The target is an EVE domain-containing protein from Candidatus Curtissbacteria.

Target sequence: MANYWLLVTHPDNFEVMKAKNIGAMKARRKSFAERVEIGDKVAFYLTKIGKFGGVAVFKSKFKDQRSKIFPEEKENEVHPWRFDIGFEVKLDEKDYVPAENFKDKLKYLKKWPAKYWKLGFQGMCMKLAKRITKQ

Starting minibinder: SKRRKLLRLLKEMAEAKAKEVKELQKKGYSTEEAVEILVKKNSDNPTEEEAPASKFYRYIFLSIYETFN

All structures and binding effects described here were predicted by computation, and none was measured in a laboratory.

## Round 1: Asn45

The first mutation put arginine in place of the binder's Asn45, a loop residue that only grazed the target's Arg29. Against the parent sequence, it likely tied on binding and was not kept.

Arg45 lay against Arg29 and hydrogen-bonded to it through its own backbone, while the binder shifted. Bringing positive charges together may have offset the added contact.

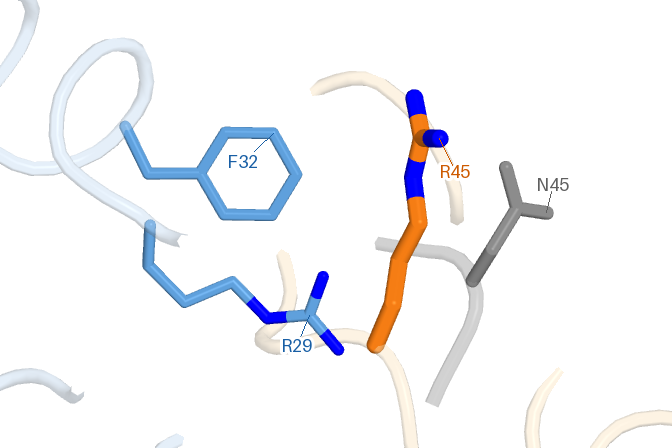
Arginine (orange) in place of the binder's Asn45 (gray), with target Arg29 and Phe32 (blue). In every panel, a dashed line is a polar contact in that particular model; the text goes by what most predictions agree on, which may be fewer bonds.

## Round 2: Leu9 and Tyr59

The binder received alanine in place of Leu9, which touched target Val55, and valine in place of Tyr59, which rested on target Leu106 and Leu109. Introducing the pair was predicted to leave binding intact, and the parent stayed.

In a shifted pose, Ala9 still reached Val55, while Val59 only brushed target Leu109 and Leu128. Neither position appeared to need its full bulk.

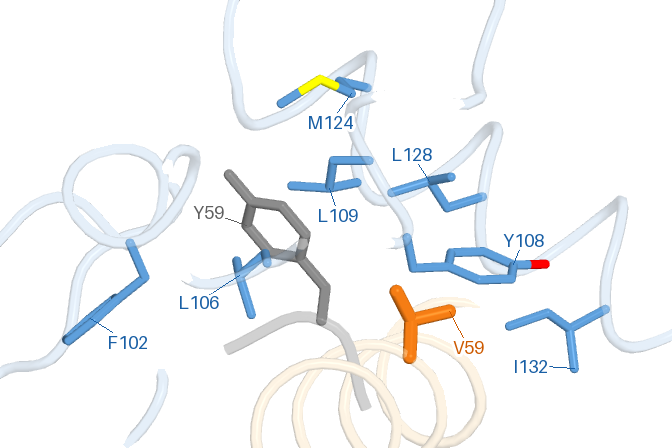
Valine in place of Tyr59, with target Leu106, Leu109 and Leu128.

## Round 3: Leu9 and Glu36

Next came histidine in place of Leu9, the neighbor of target Val55, and lysine in place of Glu36, which skimmed target Leu119. For predicted binding, the combination was detrimental, and it was dropped.

No reliable bound arrangement emerged. A polar ring may have suited Val55 poorly, but the charge reversal could also have been responsible.

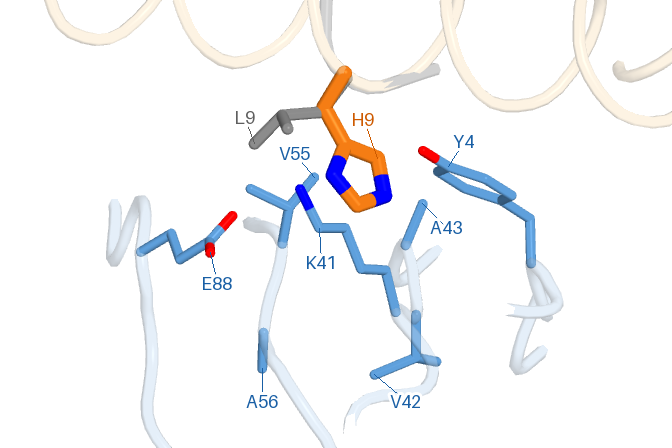
Histidine in place of Leu9, with target Lys41, Val55 and Glu88.

## Round 4: Phe61 and Tyr65

This variant had asparagine in place of Phe61, which lay against target Met124, and lysine in place of Tyr65, which had no lasting target contact. The pair weakened predicted binding and was discarded.

The binder could not be placed with confidence. Losing aromatic side chains may have cost it both interface contact and internal packing.

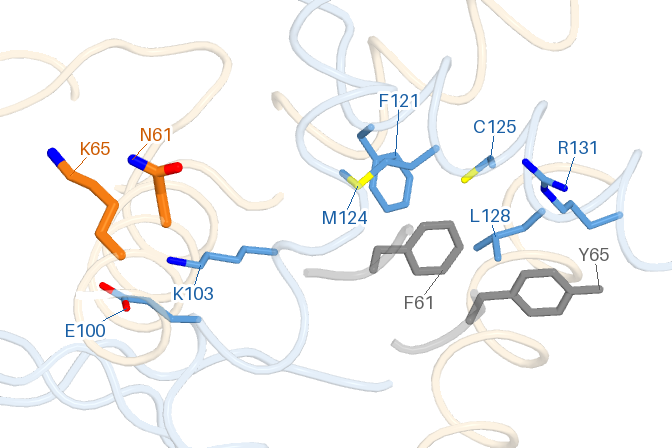
Asparagine in place of Phe61 and lysine in place of Tyr65, overlaid on the parent's pose near target Phe121, Met124 and Leu128.

## Round 5: Glu12 and Leu62

The mutations were glutamine in place of Glu12 and aspartate in place of Leu62. Glu12 had hydrogen-bonded to target Tyr4 and formed a salt bridge with target Lys41, while Leu62 touched target Tyr108 and Met124. Against the parent sequence, the variant likely lost on binding by a wide margin.

Its position on the target was uncertain. Glutamine cannot form a salt bridge, and aspartate is costly to bury, so either could have contributed.

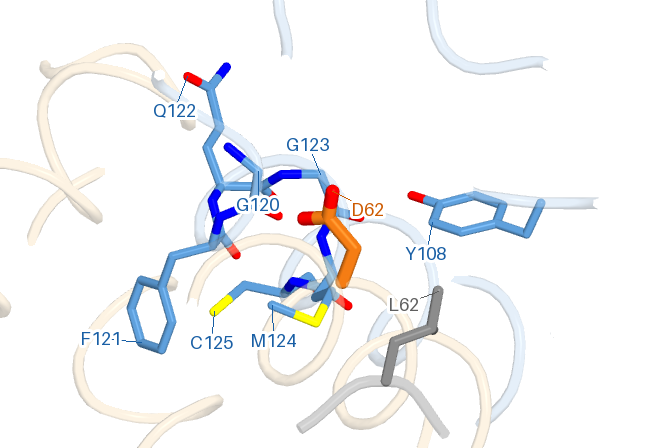
Aspartate in place of Leu62, overlaid on the parent's pose near target Tyr108 and Met124.

## Round 6: Ser63 and Glu66

The binder took tryptophan in place of Ser63 and glutamine in place of Glu66. Ser63 had hydrogen-bonded to the backbone of target Phe102 and touched target Lys105, which Glu66 also grazed. Introducing both was expected to leave binding about the same, so neither was kept.

The binder moved, with Trp63 meeting target Leu106 and Gln66 holding no stable contact. New nonpolar contact perhaps compensated for the missing hydrogen bond.

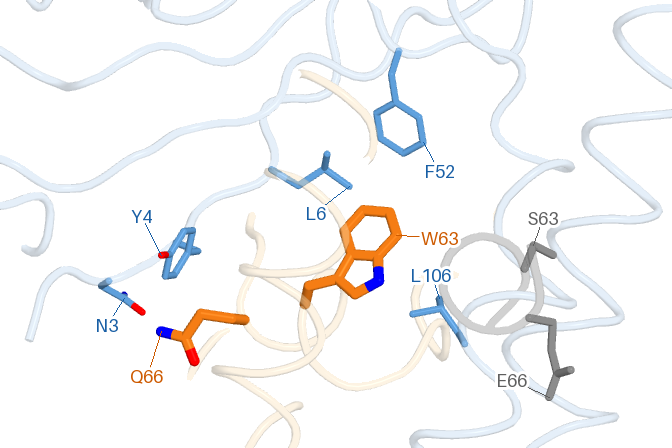
Tryptophan in place of Ser63 and glutamine in place of Glu66, with the parent overlaid on the new pose near target Phe52 and Leu106.

## Round 7: Lys2 and Leu10

This round tested glutamate in place of Lys2, which lightly touched target Val89, Lys90 and Leu91, and glutamine in place of Leu10, which sat against target Phe52. As far as predicted binding went, the pair was strongly detrimental.

No dependable pose was found. A polar amide against Phe52 was a plausible cause, though it was not tested alone.

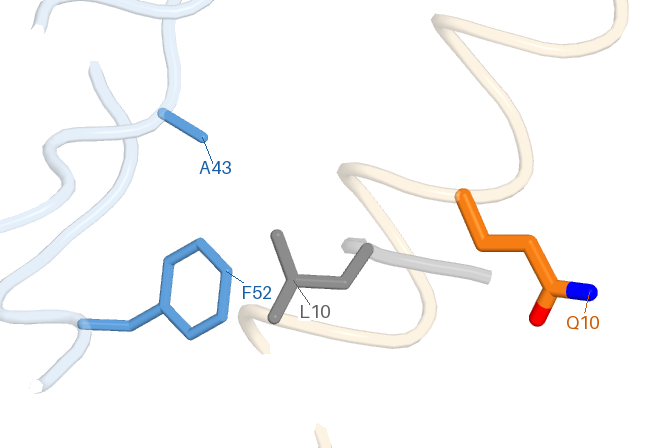
Glutamine in place of Leu10, overlaid on the parent's pose near target Ala43 and Phe52.

## Round 8: Asn45 and Tyr57

The binder received aspartate in place of Asn45, at the fringe of target Arg29, and leucine in place of Tyr57, which touched the target's Leu6. Together they greatly strengthened predicted binding, and this variant became the parent sequence.

The binder settled differently, with Leu57 contacting target Leu6, Tyr45, Met124 and Met126. Binder Lys17 gained a hydrogen bond to the backbone of target Leu128. Leucine probably fitted the nonpolar patch better than tyrosine. Asp45 had no persistent contact, but its charge could have helped near target Arg28 and Arg29, so the credit could not be divided.

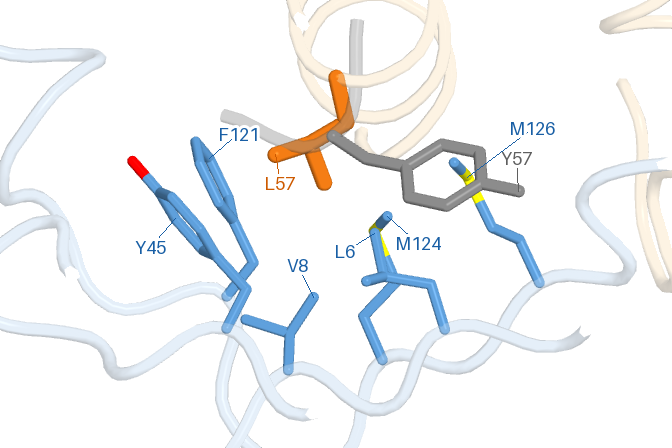
Leucine in place of Tyr57, with target Leu6, Tyr45, Met124 and Met126.

## Round 9: Tyr59 and Phe61

The mutations were leucine in place of Tyr59 and tyrosine in place of Phe61. In the new parent, Tyr59 touched target Leu106, Tyr108, Leu109 and Trp112, while Phe61 touched target Leu6, Phe52 and Leu128. Against that parent, the pair likely lost heavily on binding.

Leu59 only brushed Tyr108 and Trp112, and Tyr61 kept just Leu6. Since valine had been tolerated at 59 earlier, the added hydroxyl at 61, in nonpolar surroundings, was the likelier suspect.

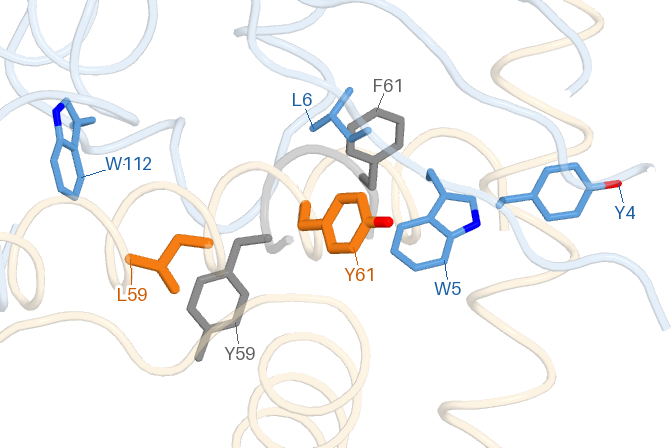
Leucine in place of Tyr59 and tyrosine in place of Phe61, with the parent overlaid on the new pose near target Leu6 and Trp112.

## Round 10: Glu20 and Leu57

This variant carried aspartate in place of Glu20 and glutamate in place of Leu57. Glu20 had touched target Ala129 and hydrogen-bonded to the backbone of target Lys130, while Leu57 occupied the patch around target Met124 and Met126. Introducing both was predicted to lower binding sharply.

Asp20 lost its hold, Glu57 retained only target Leu6, and the displaced binder lost Glu12's bonds to target Tyr4 and Lys41. A shortened reach at 20 and a charge in a hydrophobic patch may both have hurt.

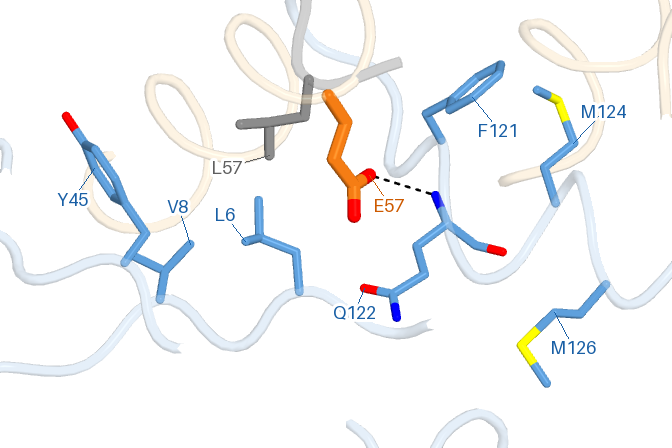
Glutamate in place of Leu57, with target Leu6, Tyr45, Met124 and Met126.

## Round 11: Phe61

A single mutation put valine in place of Phe61, whose ring met target Leu6, Phe52 and Leu128. For modelled binding, it was severely detrimental and was rejected.

Val61 scarcely reached Leu128, and binder Glu20 and Ser63 lost their hydrogen bonds to the target backbone. Hydrophobicity alone seemed insufficient. Together with the asparagine and tyrosine variants, this suggested a need for a large, wholly nonpolar side chain.

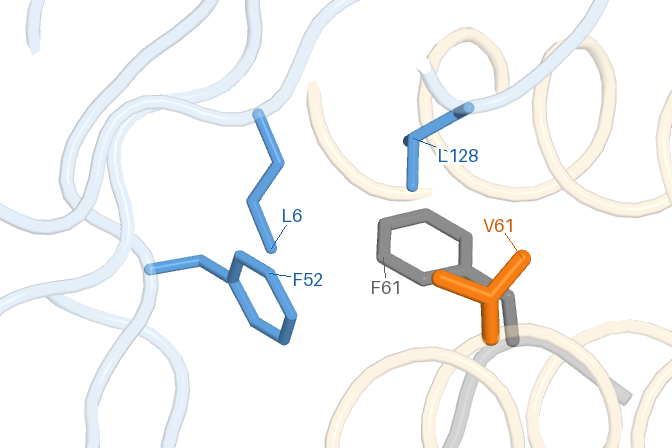
Valine in place of Phe61, with target Leu6, Phe52 and Leu128.

## Round 12: Ser63

Here the binder had leucine in place of Ser63, which touched target Phe102 and hydrogen-bonded to its backbone. The mutation weakened predicted binding and was not retained.

Leu63 contacted target Phe102, Lys105 and Leu106 but could not supply the hydrogen bond, and binder Arg58 lost its bond to the backbone of target Leu128. The added contact apparently did not repay these losses. Tryptophan had been tolerated, though in another parent and with a second mutation, so serine was not shown to be indispensable.

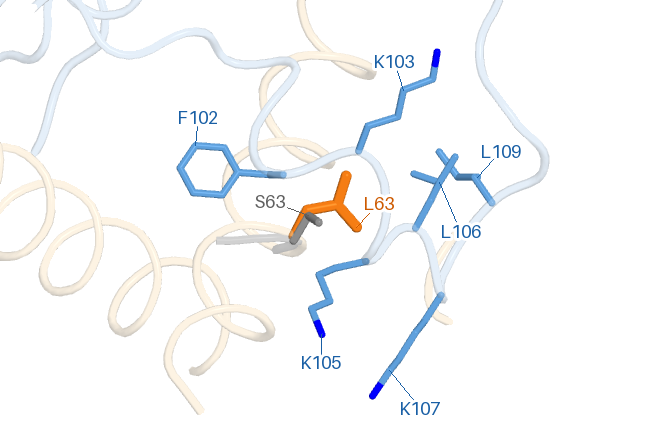
Leucine in place of Ser63, with target Phe102, Lys105 and Leu106.

## Round 13: Leu6 and Glu48

The mutations were lysine in place of the binder's Leu6, which nestled among target Phe52, Gly54, Val89, Leu91 and Val97, and glycine in place of Glu48, a loop residue without lasting target contact. Against the parent sequence, the pair likely lost badly on binding.

No trustworthy complex was obtained. Burying a charge in that nonpolar pocket was the more obvious problem, although glycine might also have loosened the loop.

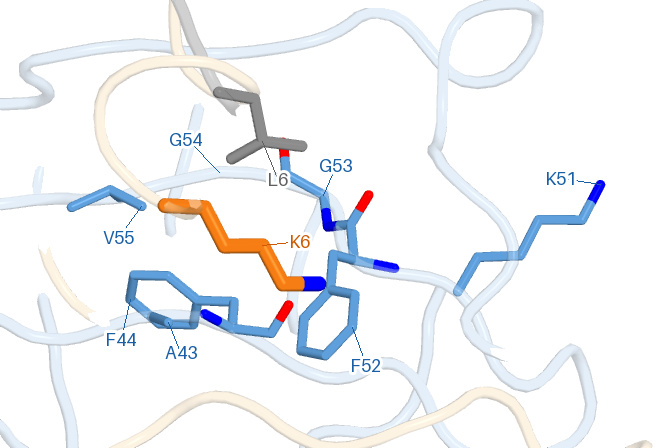
Lysine in place of Leu6, overlaid on the parent's pose near target Phe52, Gly54 and Val55.

## Round 14: Tyr59

This round put histidine in place of Tyr59, which spanned target Leu106, Tyr108, Leu109 and Trp112. Introducing it was predicted to leave binding intact, and the parent was retained.

His59 kept only Tyr108, while binder Asp44 and Glu49 gained contacts with target Arg29 and Phe121, respectively. As in round 2, tyrosine's broad contact appeared dispensable.

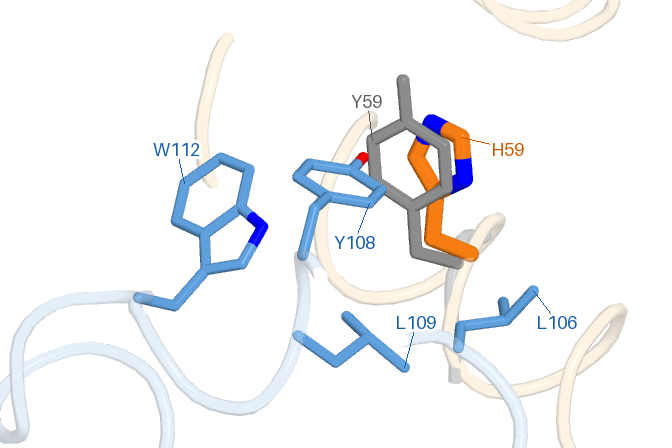
Histidine in place of Tyr59, with target Leu106, Tyr108, Leu109 and Trp112.

## Round 15: Leu9

The binder received lysine in place of Leu9, which lay against target Val55, Glu88 and Val89. As far as computed binding went, this was highly detrimental.

Lys9 kept those neighbors and formed a salt bridge with Glu88, but came close to target Lys41. The binder shifted, and its Glu12 lost target Tyr4. Repulsion probably outweighed the new bridge. With alanine tolerated and histidine in a losing variant, this position seemed to prefer nonpolar residues.

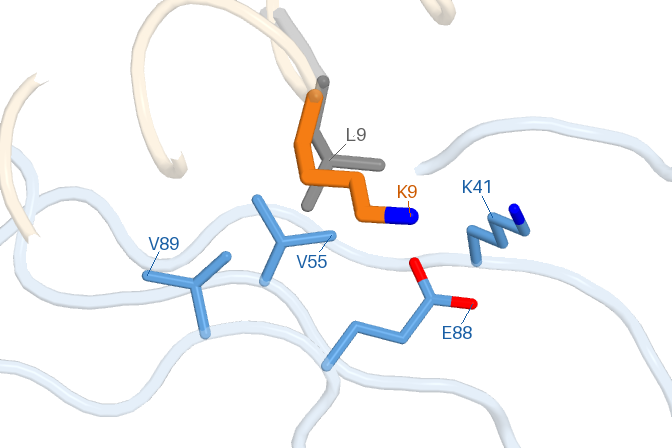
Lysine in place of Leu9, with target Lys41, Val55, Glu88 and Val89.

## Round 16: Lys17

The mutation was glutamate in place of Lys17, which touched target Leu128 and hydrogen-bonded to its backbone. It strengthened predicted binding and was carried into the parent sequence.

Glu17 only grazed target Leu128 and Ala129, so its own contacts did not explain the gain. Farther away, binder Asp44 formed a salt bridge with target Arg29, and the backbone of binder Asp45 hydrogen-bonded to target Arg28. Negative charge may also have suited the basic stretch containing target Lys127, Lys130 and Arg131.

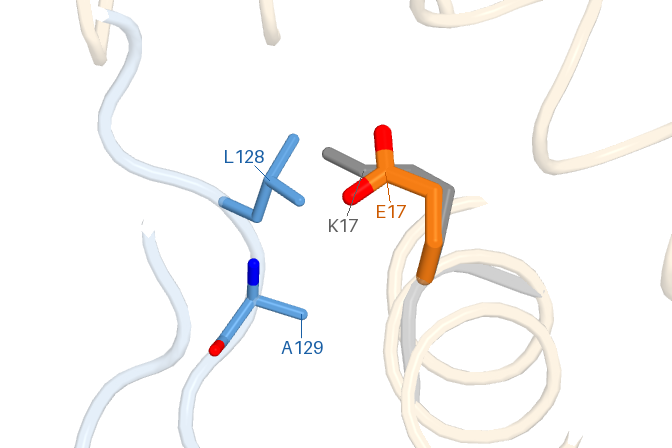
Glutamate in place of Lys17, with target Leu128 and Ala129.

## Round 17: Thr47

This variant had tyrosine in place of Thr47, a loop residue in slight contact with target Arg28. Against the parent sequence, it likely tied on binding and was not adopted.

Tyr47 found no stable partner. Binder Asp44 and Asp45 lost their hydrogen bonds to the target, while binder Leu57 gained contact with target Met124, perhaps balancing the loss.

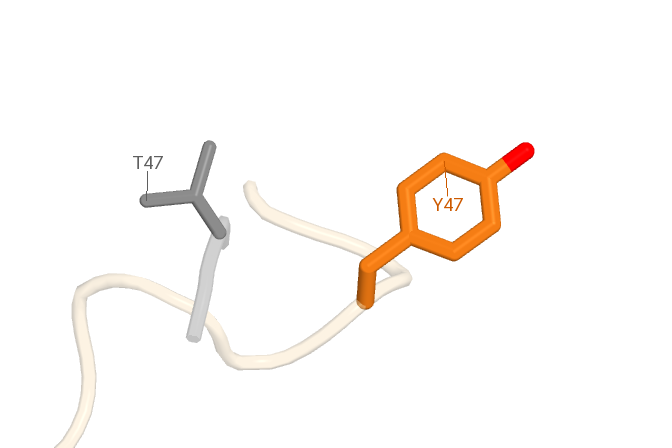
Tyrosine in place of Thr47, with the parent overlaid on the new pose and no target residue close enough to show.

## The final design and the target's preferences

The best design came from round 16, with glutamate in place of Lys17, aspartate in place of Asn45 and leucine in place of Tyr57. It had a confidently modelled interface and was predicted to bind far better than the start.

Final sequence: SKRRKLLRLLKEMAEAEAKEVKELQKKGYSTEEAVEILVKKNSDDPTEEEAPASKFLRYIFLSIYETFN

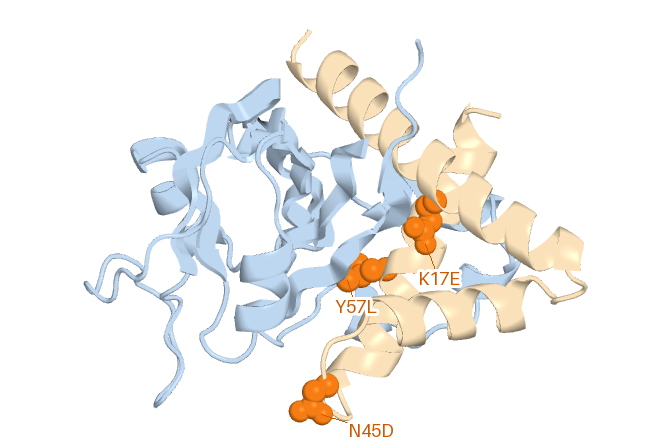
The final complex, with the target pale blue, the binder pale orange and the mutated side chains as orange spheres.

The predictions favored a nonpolar center on the binder's first and third helices: Leu6 and Leu10 against target Phe52, Leu57 against target Leu6, Tyr45 and Met126, and Phe61 against target Leu6, Phe52 and Leu128. Position 61 had the clearest need for a large hydrophobic side chain, while the evidence at 6, 10 and 57 came from paired mutations. Position 9 suited leucine or alanine, and positions 47 and 59 tolerated change.

Around that center, the predictions favored acidic binder residues facing basic parts of the target: Glu12 by Lys41, Glu17 and Glu20 near Lys130, and Asp44 and Glu50 by Arg29. Ser63 was preferred to leucine beside target Phe102. They argued against putting polar or charged groups in the center, shrinking Phe61, or placing a positive charge beside target Lys41.